# Mutating a minibinder against a phage connector protein

An arginine sits on a loop at the edge of a largely helical site on the target, a phage gp6-like head-tail connector protein. The design facing it is an 86-residue minibinder with four helices. All structures and binding outcomes here are computed, not measured.

Target sequence: MWISVENVIDFTGLKPQHLNLEKGDTPALEEIVEEWINQAQDLINVYTNRNYTDENVRPAVQNVCLRLTRNMVSLAIQSRDSPIIKVNDWTIATVPADIFTDELKDDLKPFIKDSSNEPNSIGVYAITGKDD

Starting binder: SDDELSEEEFEEERKKYARRMGLLGLPFEVQRFMIEINVVEMRGAAKGKSDAEIDKAVARVEKRLYKRYPKAEKEFERHFKKMFGN

Predicted complex (target, then binder):
């Protein structure tokens, strides 16, 4: 993972009871935070049009991932009974603006992959029928 | 070069990013390491530099900061690993 589960928990003060878990159920808390981190990573890769992994992610992108995950924690603490926060399957189209904020998107803009000539562009140059 | 910050530029970036990056409460030198590297990463990416070019620019910044704050390098590495794991 791009960021530390333990750091997210320690920094935010998140506790099992904030998520209706049994007091002291640290393993269950860590599993939920791990899922939030994985979702934050996926959102960033979709937004930037990249395939960042643990091996190639840049520190500046890791920092955005940490801030994005902390926003998820903040919303979960505010919305204790919301099942959506505990088990999310957010996409760019569905993620709350209070979580994937314009500030975070602005800090990711330098890392957006230029797709003008990439395979994901409408396939203008993938054709091999041009003969010389 | 674009990978150097003046003291005035650094103070502007620190005012902007120290809270956002969760660096408040860390030693000042660690804050400086984290912020200056983040600026180099963002500037390099904005200019379309390759990962290898950005790595080289980051290495130059780290060497400069290590000379200036020789006792802070191990502390910076410790905090970096704590924040991001592994």
């Amino acid at each position: 993972m791009w960021i530390s589960v333990e750091n997210v928990i320690d920094f935010t003060g998140l506790k099992p009871q904030h998520l209706n878990l049994e007091k002291g159920d640290t393993p269950a808390l860590e599993e939920i935070v791990e899922e939030w981190i994985n979702q934050a990573q996926d959102l960033i890769n979709v937004y930037t049009n990249r395939n960042y992994t643990d091996e190639n992610v840049r520190p500046a992108v890791q920092n955005v991932c940490l801030r994005l995950t902390r926003n998820m924690v903040s919303l979960a603490i505010q919305s204790r009974d919301s099942p959506i926060i505990k088990v999310n399957d957010w996409t760019i189209a569905t993620v709350p603006a209070d979580i994937f904020t314009d500030e975070l998107k602005d800090d990711l803009k330098p890392f957006i992959k230029d797709s003008s000539n990439e395979p994901n562009s409408i396939g203008v140059y993938a054709i091999t029928g041009k003969d010389d | 070069s674009d990978d150097e910050l003046s003291e005035e530029e650094f103070e502007e970036e620190r005012k902007k990013y120290a809270r956002r990056m969760g660096l408040l409460g860390l030693p000042f030198e660690v804050q400086r390491f984290m912020i200056e590297i983040n600026v180099v990463e963002m500037r390099g990416a904005a200019k379309g530099k390759s990962d290898a070019e950005i790595d080289k620019a980051v290495a130059r910044v780290e060497k400069r900061l290590y000379k200036r704050y020789p006792k802070a390098e191990k502390e910076f590495e410790r905090h970096f690993k704590k924040m991001f794991g592994n």

That arginine is target R58. Below, residues belong to the binder unless marked as the target's. Each variant is made from the parent sequence, the best design so far, and its mutations are carried forward only where stated.

## M21F/F80H

Problem: M21 in helix 1 rests against target N63, and F80 in helix 4 against target P59. How should M21F/F80H rank against the parent sequence?

Solution: Far below it in predicted binding. F21 still meets target N63, but H80 has no stable contact. Losing the hydrophobic contact with proline may be the cost, though neither mutation is tested alone.

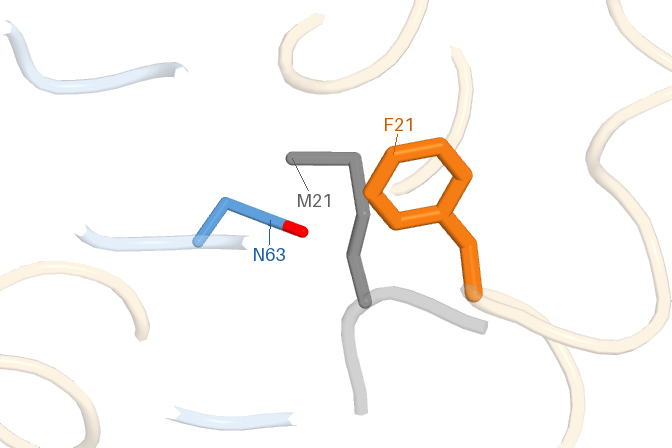
M21F beside target N63, with the old side chain gray, the new one orange and the target's residues blue. Throughout, dashed lines are the polar contacts of just the one model drawn; only those that persist from model to model count as bonds in the text.

## A45F/F80L/K82Y

Problem: A45 in helix 2 lies against target P110 and F111. In helix 4, F80 meets target P59 and K82 grazes target S4 and N7. Is it correct that A45F/F80L/K82Y outperforms the parent sequence?

Solution: No, it is predicted to do far worse. The binder cannot be placed reliably, so its contacts are unknown. Phenylalanine may be too large for the space alanine occupies.

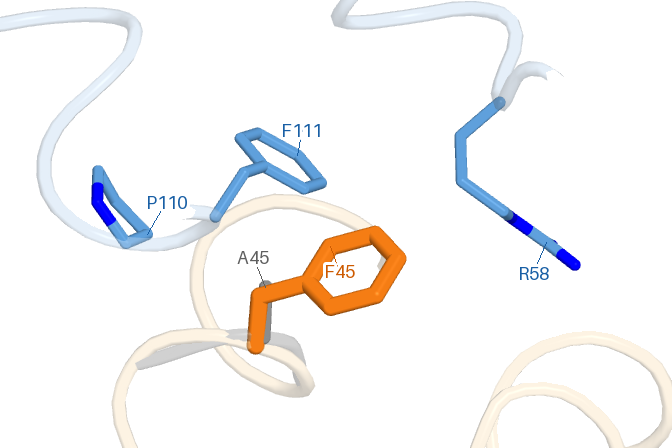
A45F overlaid on the parent pose, with target R58, P110 and F111.

## K49R/A52E

Problem: Neither K49 in a loop nor A52 in helix 3 keeps contact with the target. Does K49R/A52E outperform the parent sequence?

Solution: Yes, predicted binding improves, and both mutations are carried forward. Neither new residue engages the target, but nearby D51 gains a salt bridge to target R58, suggesting an indirect benefit.

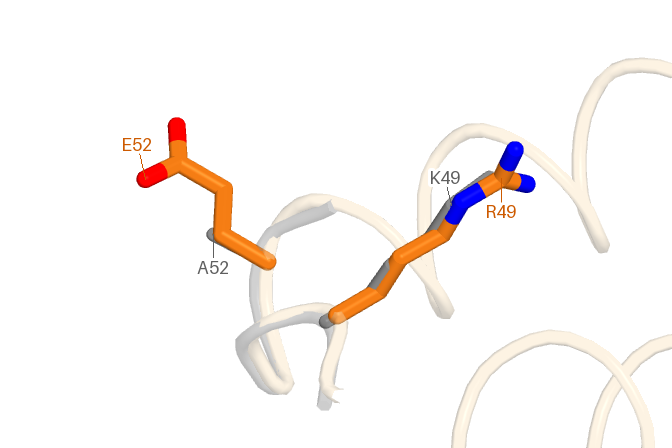
K49R/A52E, with no target residue near enough to draw.

## M42E/G85L

Problem: M42 in helix 2 lies against target D107 and F111, while loop residue G85 brushes target S4. Where should M42E/G85L rank?

Solution: Far below the parent sequence in the prediction. E42 still touches target F111 but puts negative charge beside target D107, which probably repels it. L85 grazes target Q62. D51 and I54 lose their contacts with target R58, and E41 its packing against target A60, although M83 reaches target N7.

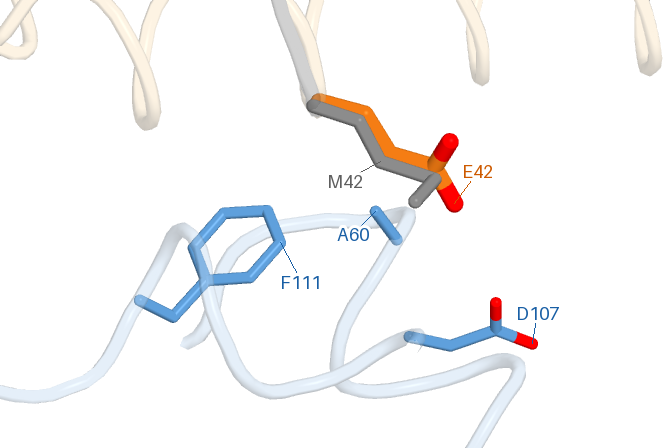
M42E with target A60, D107 and F111.

## F84T/G85H

Problem: F84 in helix 4 sits against target Q62 and N63, and G85 skims target S4. Is it fair to say that F84T/G85H outperforms the parent sequence?

Solution: No, it is predicted to underperform. Neither new residue holds a contact, and the binder shifts, pairing D51 with target R50. Threonine probably cannot cover the surface that the ring does.

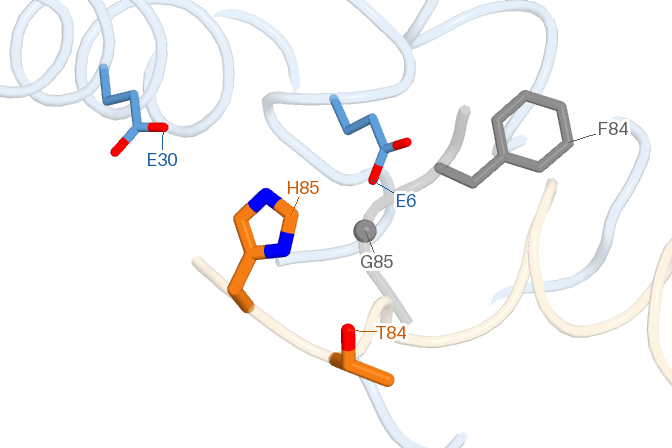
F84T/G85H with target E6 and E30, the old binder overlaid on the new pose.

## A45I/F84I

Problem: A45 touches target P110 and F111, and F84 touches target Q62 and N63. Does A45I/F84I outperform the parent sequence?

Solution: No, predicted binding is much worse, with no dependable pose. Branched isoleucine might crowd position 45, substitute poorly for the flat ring at 84, or both.

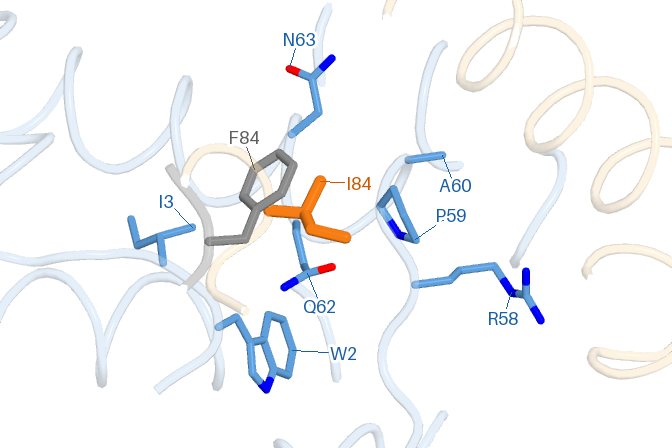
F84I overlaid on the parent pose, near target I3, P59, Q62 and N63.

## M21L/D55Y/K82R

Problem: M21 meets target N63, D55 in helix 3 forms a salt bridge with target R58, and K82 has a backbone hydrogen bond to target S4. How should M21L/D55Y/K82R rank?

Solution: Far below the parent sequence in modelled binding. L21 keeps its contact and adds a backbone hydrogen bond to target N63. However, Y55 only grazes target R58, and R82 only brushes target S4, N7 and D10. The lost polar interactions plausibly outweigh the gain.

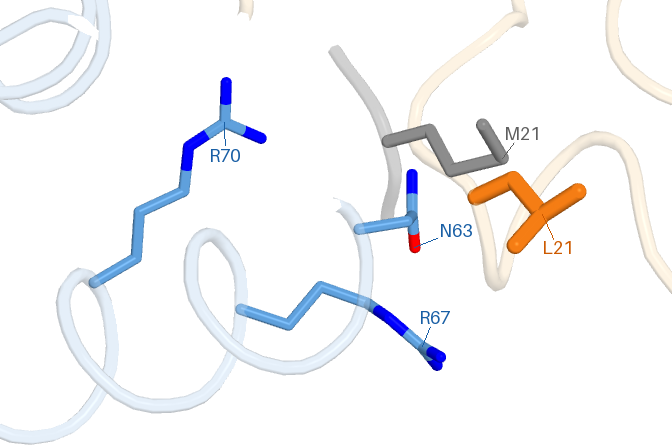
M21L with target N63, R67 and R70.

## R20F/D51S

Problem: R20 in helix 1 forms a salt bridge with target E103, though it lies near the likewise positive target R67. D51 in helix 3 pairs with target R58. Is it correct that R20F/D51S outperforms the parent sequence?

Solution: No, it is predicted to fall far short, and its placement is uncertain. Neither replacement can form a salt bridge, which may cost more than any relief of repulsion returns.

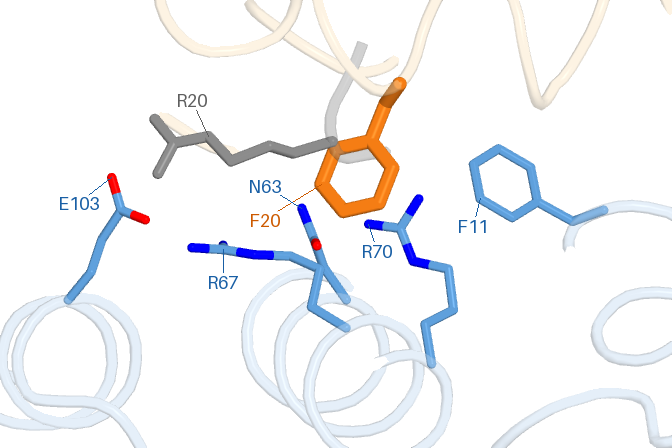
R20F overlaid on the parent pose, near target R67, R70 and E103.

## M42K/K82P

Problem: M42 rests on target D107 and F111, and K82 makes its backbone hydrogen bond to target S4. Does M42K/K82P outperform the parent sequence?

Solution: No, computed binding is far worse. K42 keeps both contacts and adds a salt bridge to target D107, while M83 and F84 also gain interactions. Yet P82 loses the hydrogen bond, D51 and I54 let go of target R58, and F80 leaves target P59. Proline may distort helix 4, but lysine could also contribute.

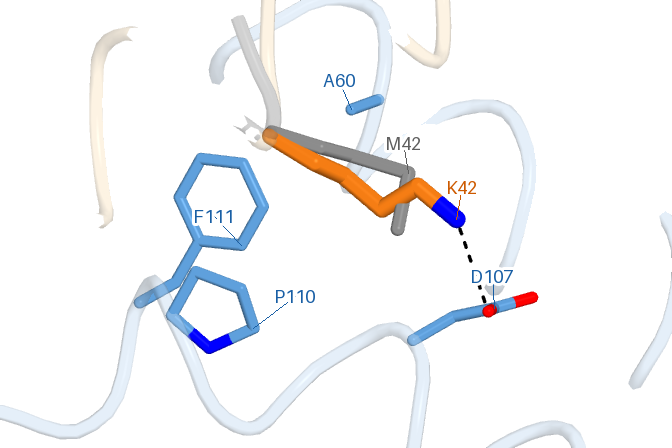
M42K with target A60, D107, P110 and F111.

## E41W/M83Y

Problem: E41 in helix 2 lies along target R58, P59 and A60, pairing with the arginine and hydrogen bonding to the alanine's backbone. M83 in helix 4 bonds backbone to backbone with target S4 and touches target L66. Where should E41W/M83Y rank?

Solution: Far below the parent sequence in predicted binding, without a reliable pose. Tryptophan cannot reproduce glutamate's charge pairing, and either large ring might crowd the interface.

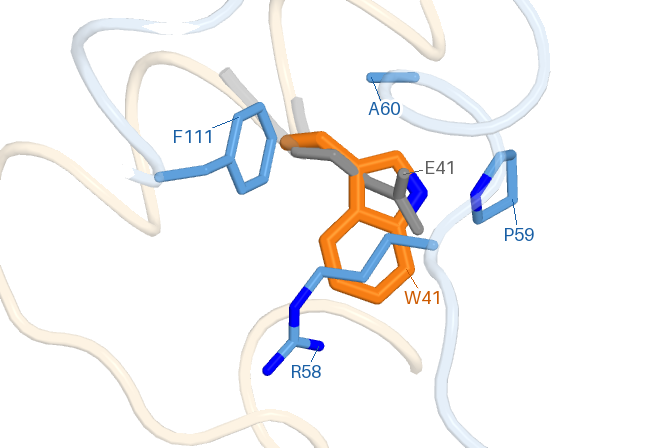
E41W with target R58, P59, A60 and F111.

## E41Y/D51F/F84N

Problem: E41 and D51 both pair with target R58, while F84 covers target Q62 and N63. Is it true that E41Y/D51F/F84N outperforms the parent sequence?

Solution: No, the prediction is much worse, and no clear binding arrangement emerges. Removing the acids along with the ring at 84 probably weakens separate parts of the interface at once.

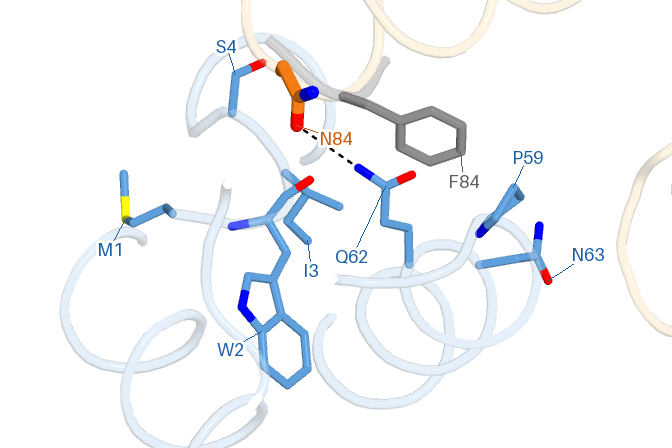
F84N near target I3, S4, P59, Q62 and N63.

## Y17F/M21E/K82S

Problem: Y17 in helix 1 hydrogen bonds to target D107, M21 meets target N63, and K82 bonds to target S4. Does Y17F/M21E/K82S outperform the parent sequence?

Solution: No, it is expected to bind far less well. F17, lacking the hydroxyl, holds no contact. E21 merely brushes target R70, as S82 does target S4 and N7. R20 trades packing against target E103 for target R67, and D51 and I54 lose target R58. The decline may reflect these losses together.

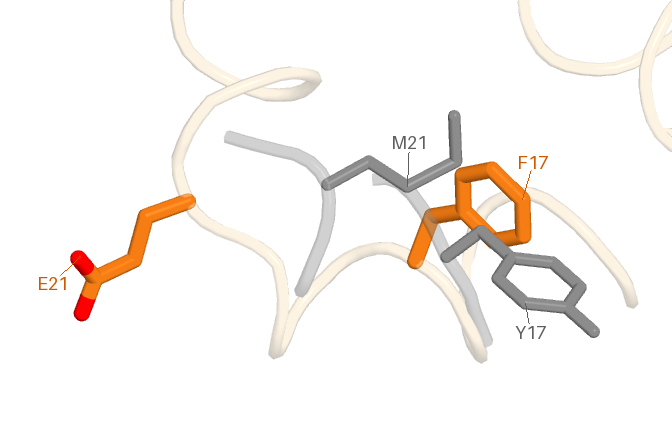
Y17F/M21E, the old binder overlaid on the new pose, with no target residue near enough to draw.

## A45L/F80L

Problem: A45 nestles against target P110 and F111, and F80 against target P59. How should A45L/F80L rank?

Solution: Far below the parent sequence in the prediction, with no trustworthy pose. Phenylalanine, isoleucine and leucine at 45 all accompany this result, suggesting limited room, although each comes with the loss of a helix 4 phenylalanine.

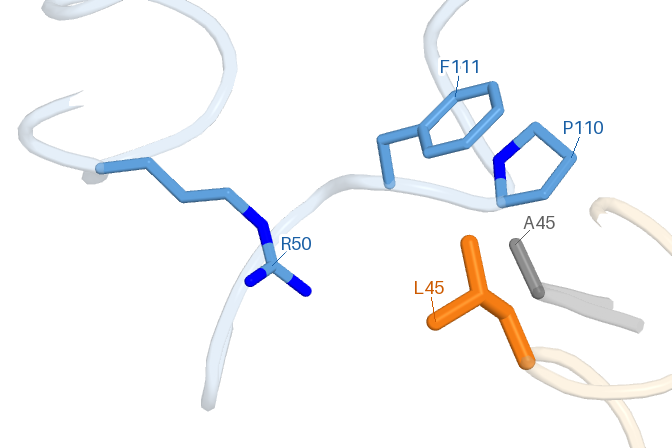
A45L with target R50, P110 and F111.

## R14Y/M34F

Problem: R14 in helix 1 and M34 in helix 2 have no lasting target contact. Is it correct that R14Y/M34F outperforms the parent sequence?

Solution: Yes, it is predicted to bind better and becomes the parent sequence. Neither ring engages the target, so the contacts do not explain the gain.

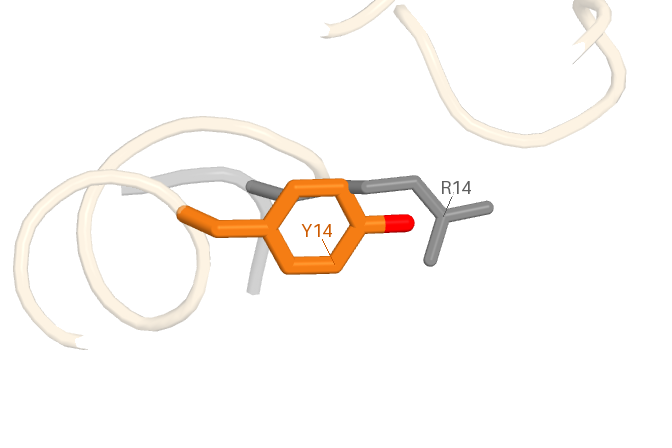
R14Y, with no target residue near enough to draw.

## I54M/F84L

Problem: I54 in helix 3 leans on target R58, and F84 now touches target I3, Q62 and N63. Does I54M/F84L outperform the parent sequence?

Solution: No, it is predicted to underperform. M54 keeps target R58, but L84 retains only target Q62. Elsewhere, M21 and E41 lose hydrogen bonds and M42 leaves target F111. Leucine's hydrophobicity may be insufficient without the ring's breadth.

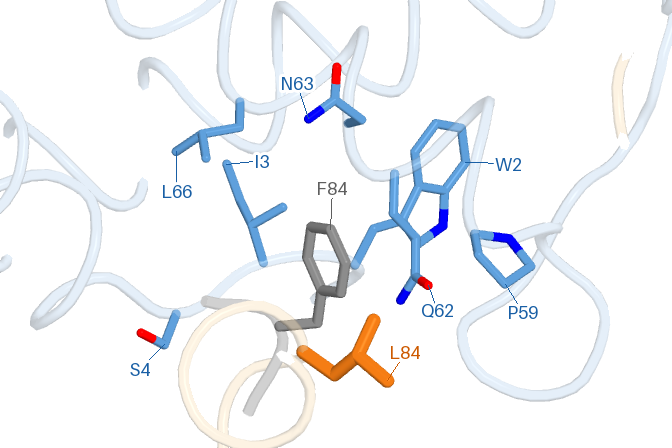
F84L near target I3, Q62, N63 and L66.

## E41M/D55S/M83L

Problem: E41 and D55 form salt bridges with target R58, and M83 shares a backbone hydrogen bond with target S4. Where should E41M/D55S/M83L rank?

Solution: Far below the parent sequence in computed binding, with its pose unresolved. Leucine could in principle keep a backbone bond, so the missing acids are the likelier cause, though this is not isolated.

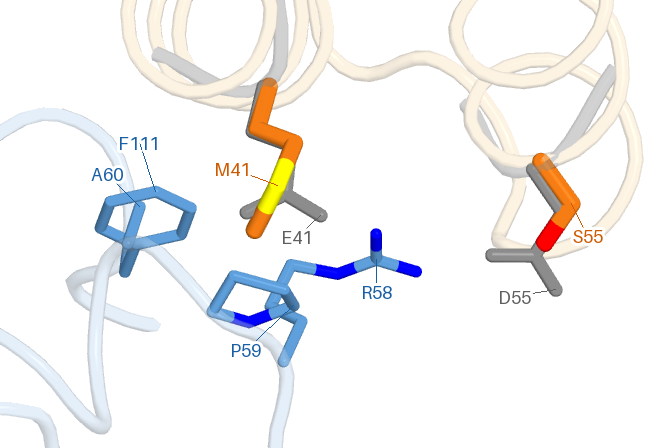
E41M/D55S overlaid on the parent pose, with target R58, P59, A60 and F111.

## D51I/M83G

Problem: D51 pairs with target R58, and the M83 backbone bonds to target S4. Is it fair to say that D51I/M83G outperforms the parent sequence?

Solution: No, it is predicted to do far worse and cannot be positioned with confidence. Isoleucine removes a charge partner for the arginine, and flexible glycine may fray the end of helix 4.

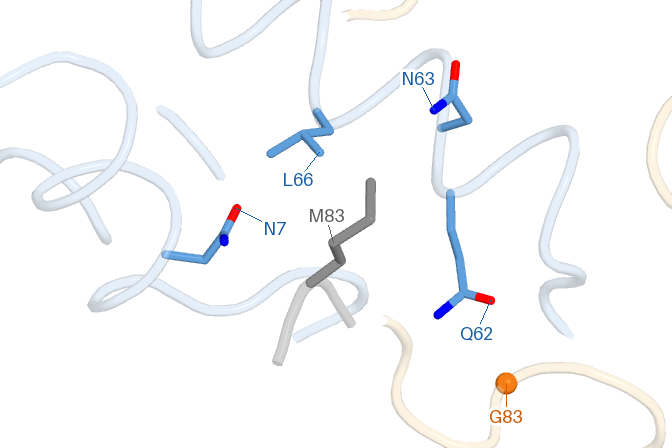
M83G overlaid on the parent pose, with target N7, Q62, N63 and L66.

## Y17N/M21F/N38F

Problem: Y17 now only grazes target D107, M21 has packing and a backbone hydrogen bond with target N63, and N38 in helix 2 skims target A60. Does Y17N/M21F/N38F outperform the parent sequence?

Solution: Yes, predicted binding improves, and the mutations are kept. F38 spreads across target P59, A60 and N63. N17 has no stable contact, F21 keeps just the backbone bond, and M42 loses target P110. The new packing at 38 is a plausible reason, but no mutation is isolated. M21F also appears in the far poorer M21F/F80H, so its own effect remains unclear.

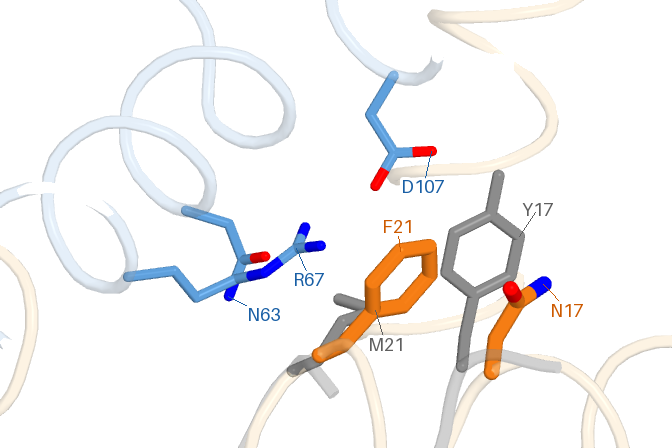
Y17N/M21F with target N63, R67 and D107.

## R14Y/Y17N/M21F/M34F/N38F/K49R/A52E

The best design overall combines these mutations. It is predicted to bind far better than the starting binder, with a confidently modelled interface.

Final binder: SDDELSEEEFEEEYKKNARRFGLLGLPFEVQRFFIEIFVVEMRGAAKGRSDEEIDKAVARVEKRLYKRYPKAEKEFERHFKKMFGN

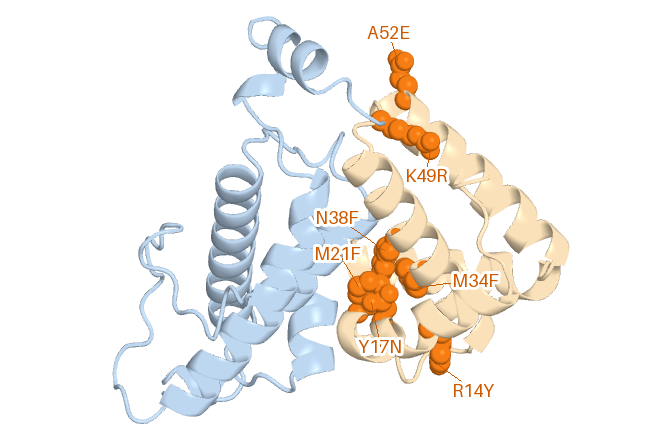
The final complex, with the target pale blue, the binder pale orange and side chains that differ from the start as orange spheres.

## What this target wants from a binder

The predictions favor acidic side chains around target R58, supplied by E41, D51 and D55, with hydrophobic I54 alongside. The charges reverse at target E103 and D107, which pair with R20.

They also favor aromatic rings over the start of the target helix that follows the arginine: F38 on target P59, A60 and N63, F80 on target P59, and F84 on target I3, Q62 and N63. Small A45 and uncharged M42 appear to suit the surface around target F111. Backbone hydrogen bonds link F21 to target N63, and K82 and M83 to target S4.

Because every variant combines mutations, these preferences are inferences. The predictions argue against removing the acids around target R58, enlarging position 45, placing either charge at 42, replacing F80 or F84, or putting proline or glycine at 82 or 83. They favor keeping those contacts while varying positions that touch the target lightly or not at all.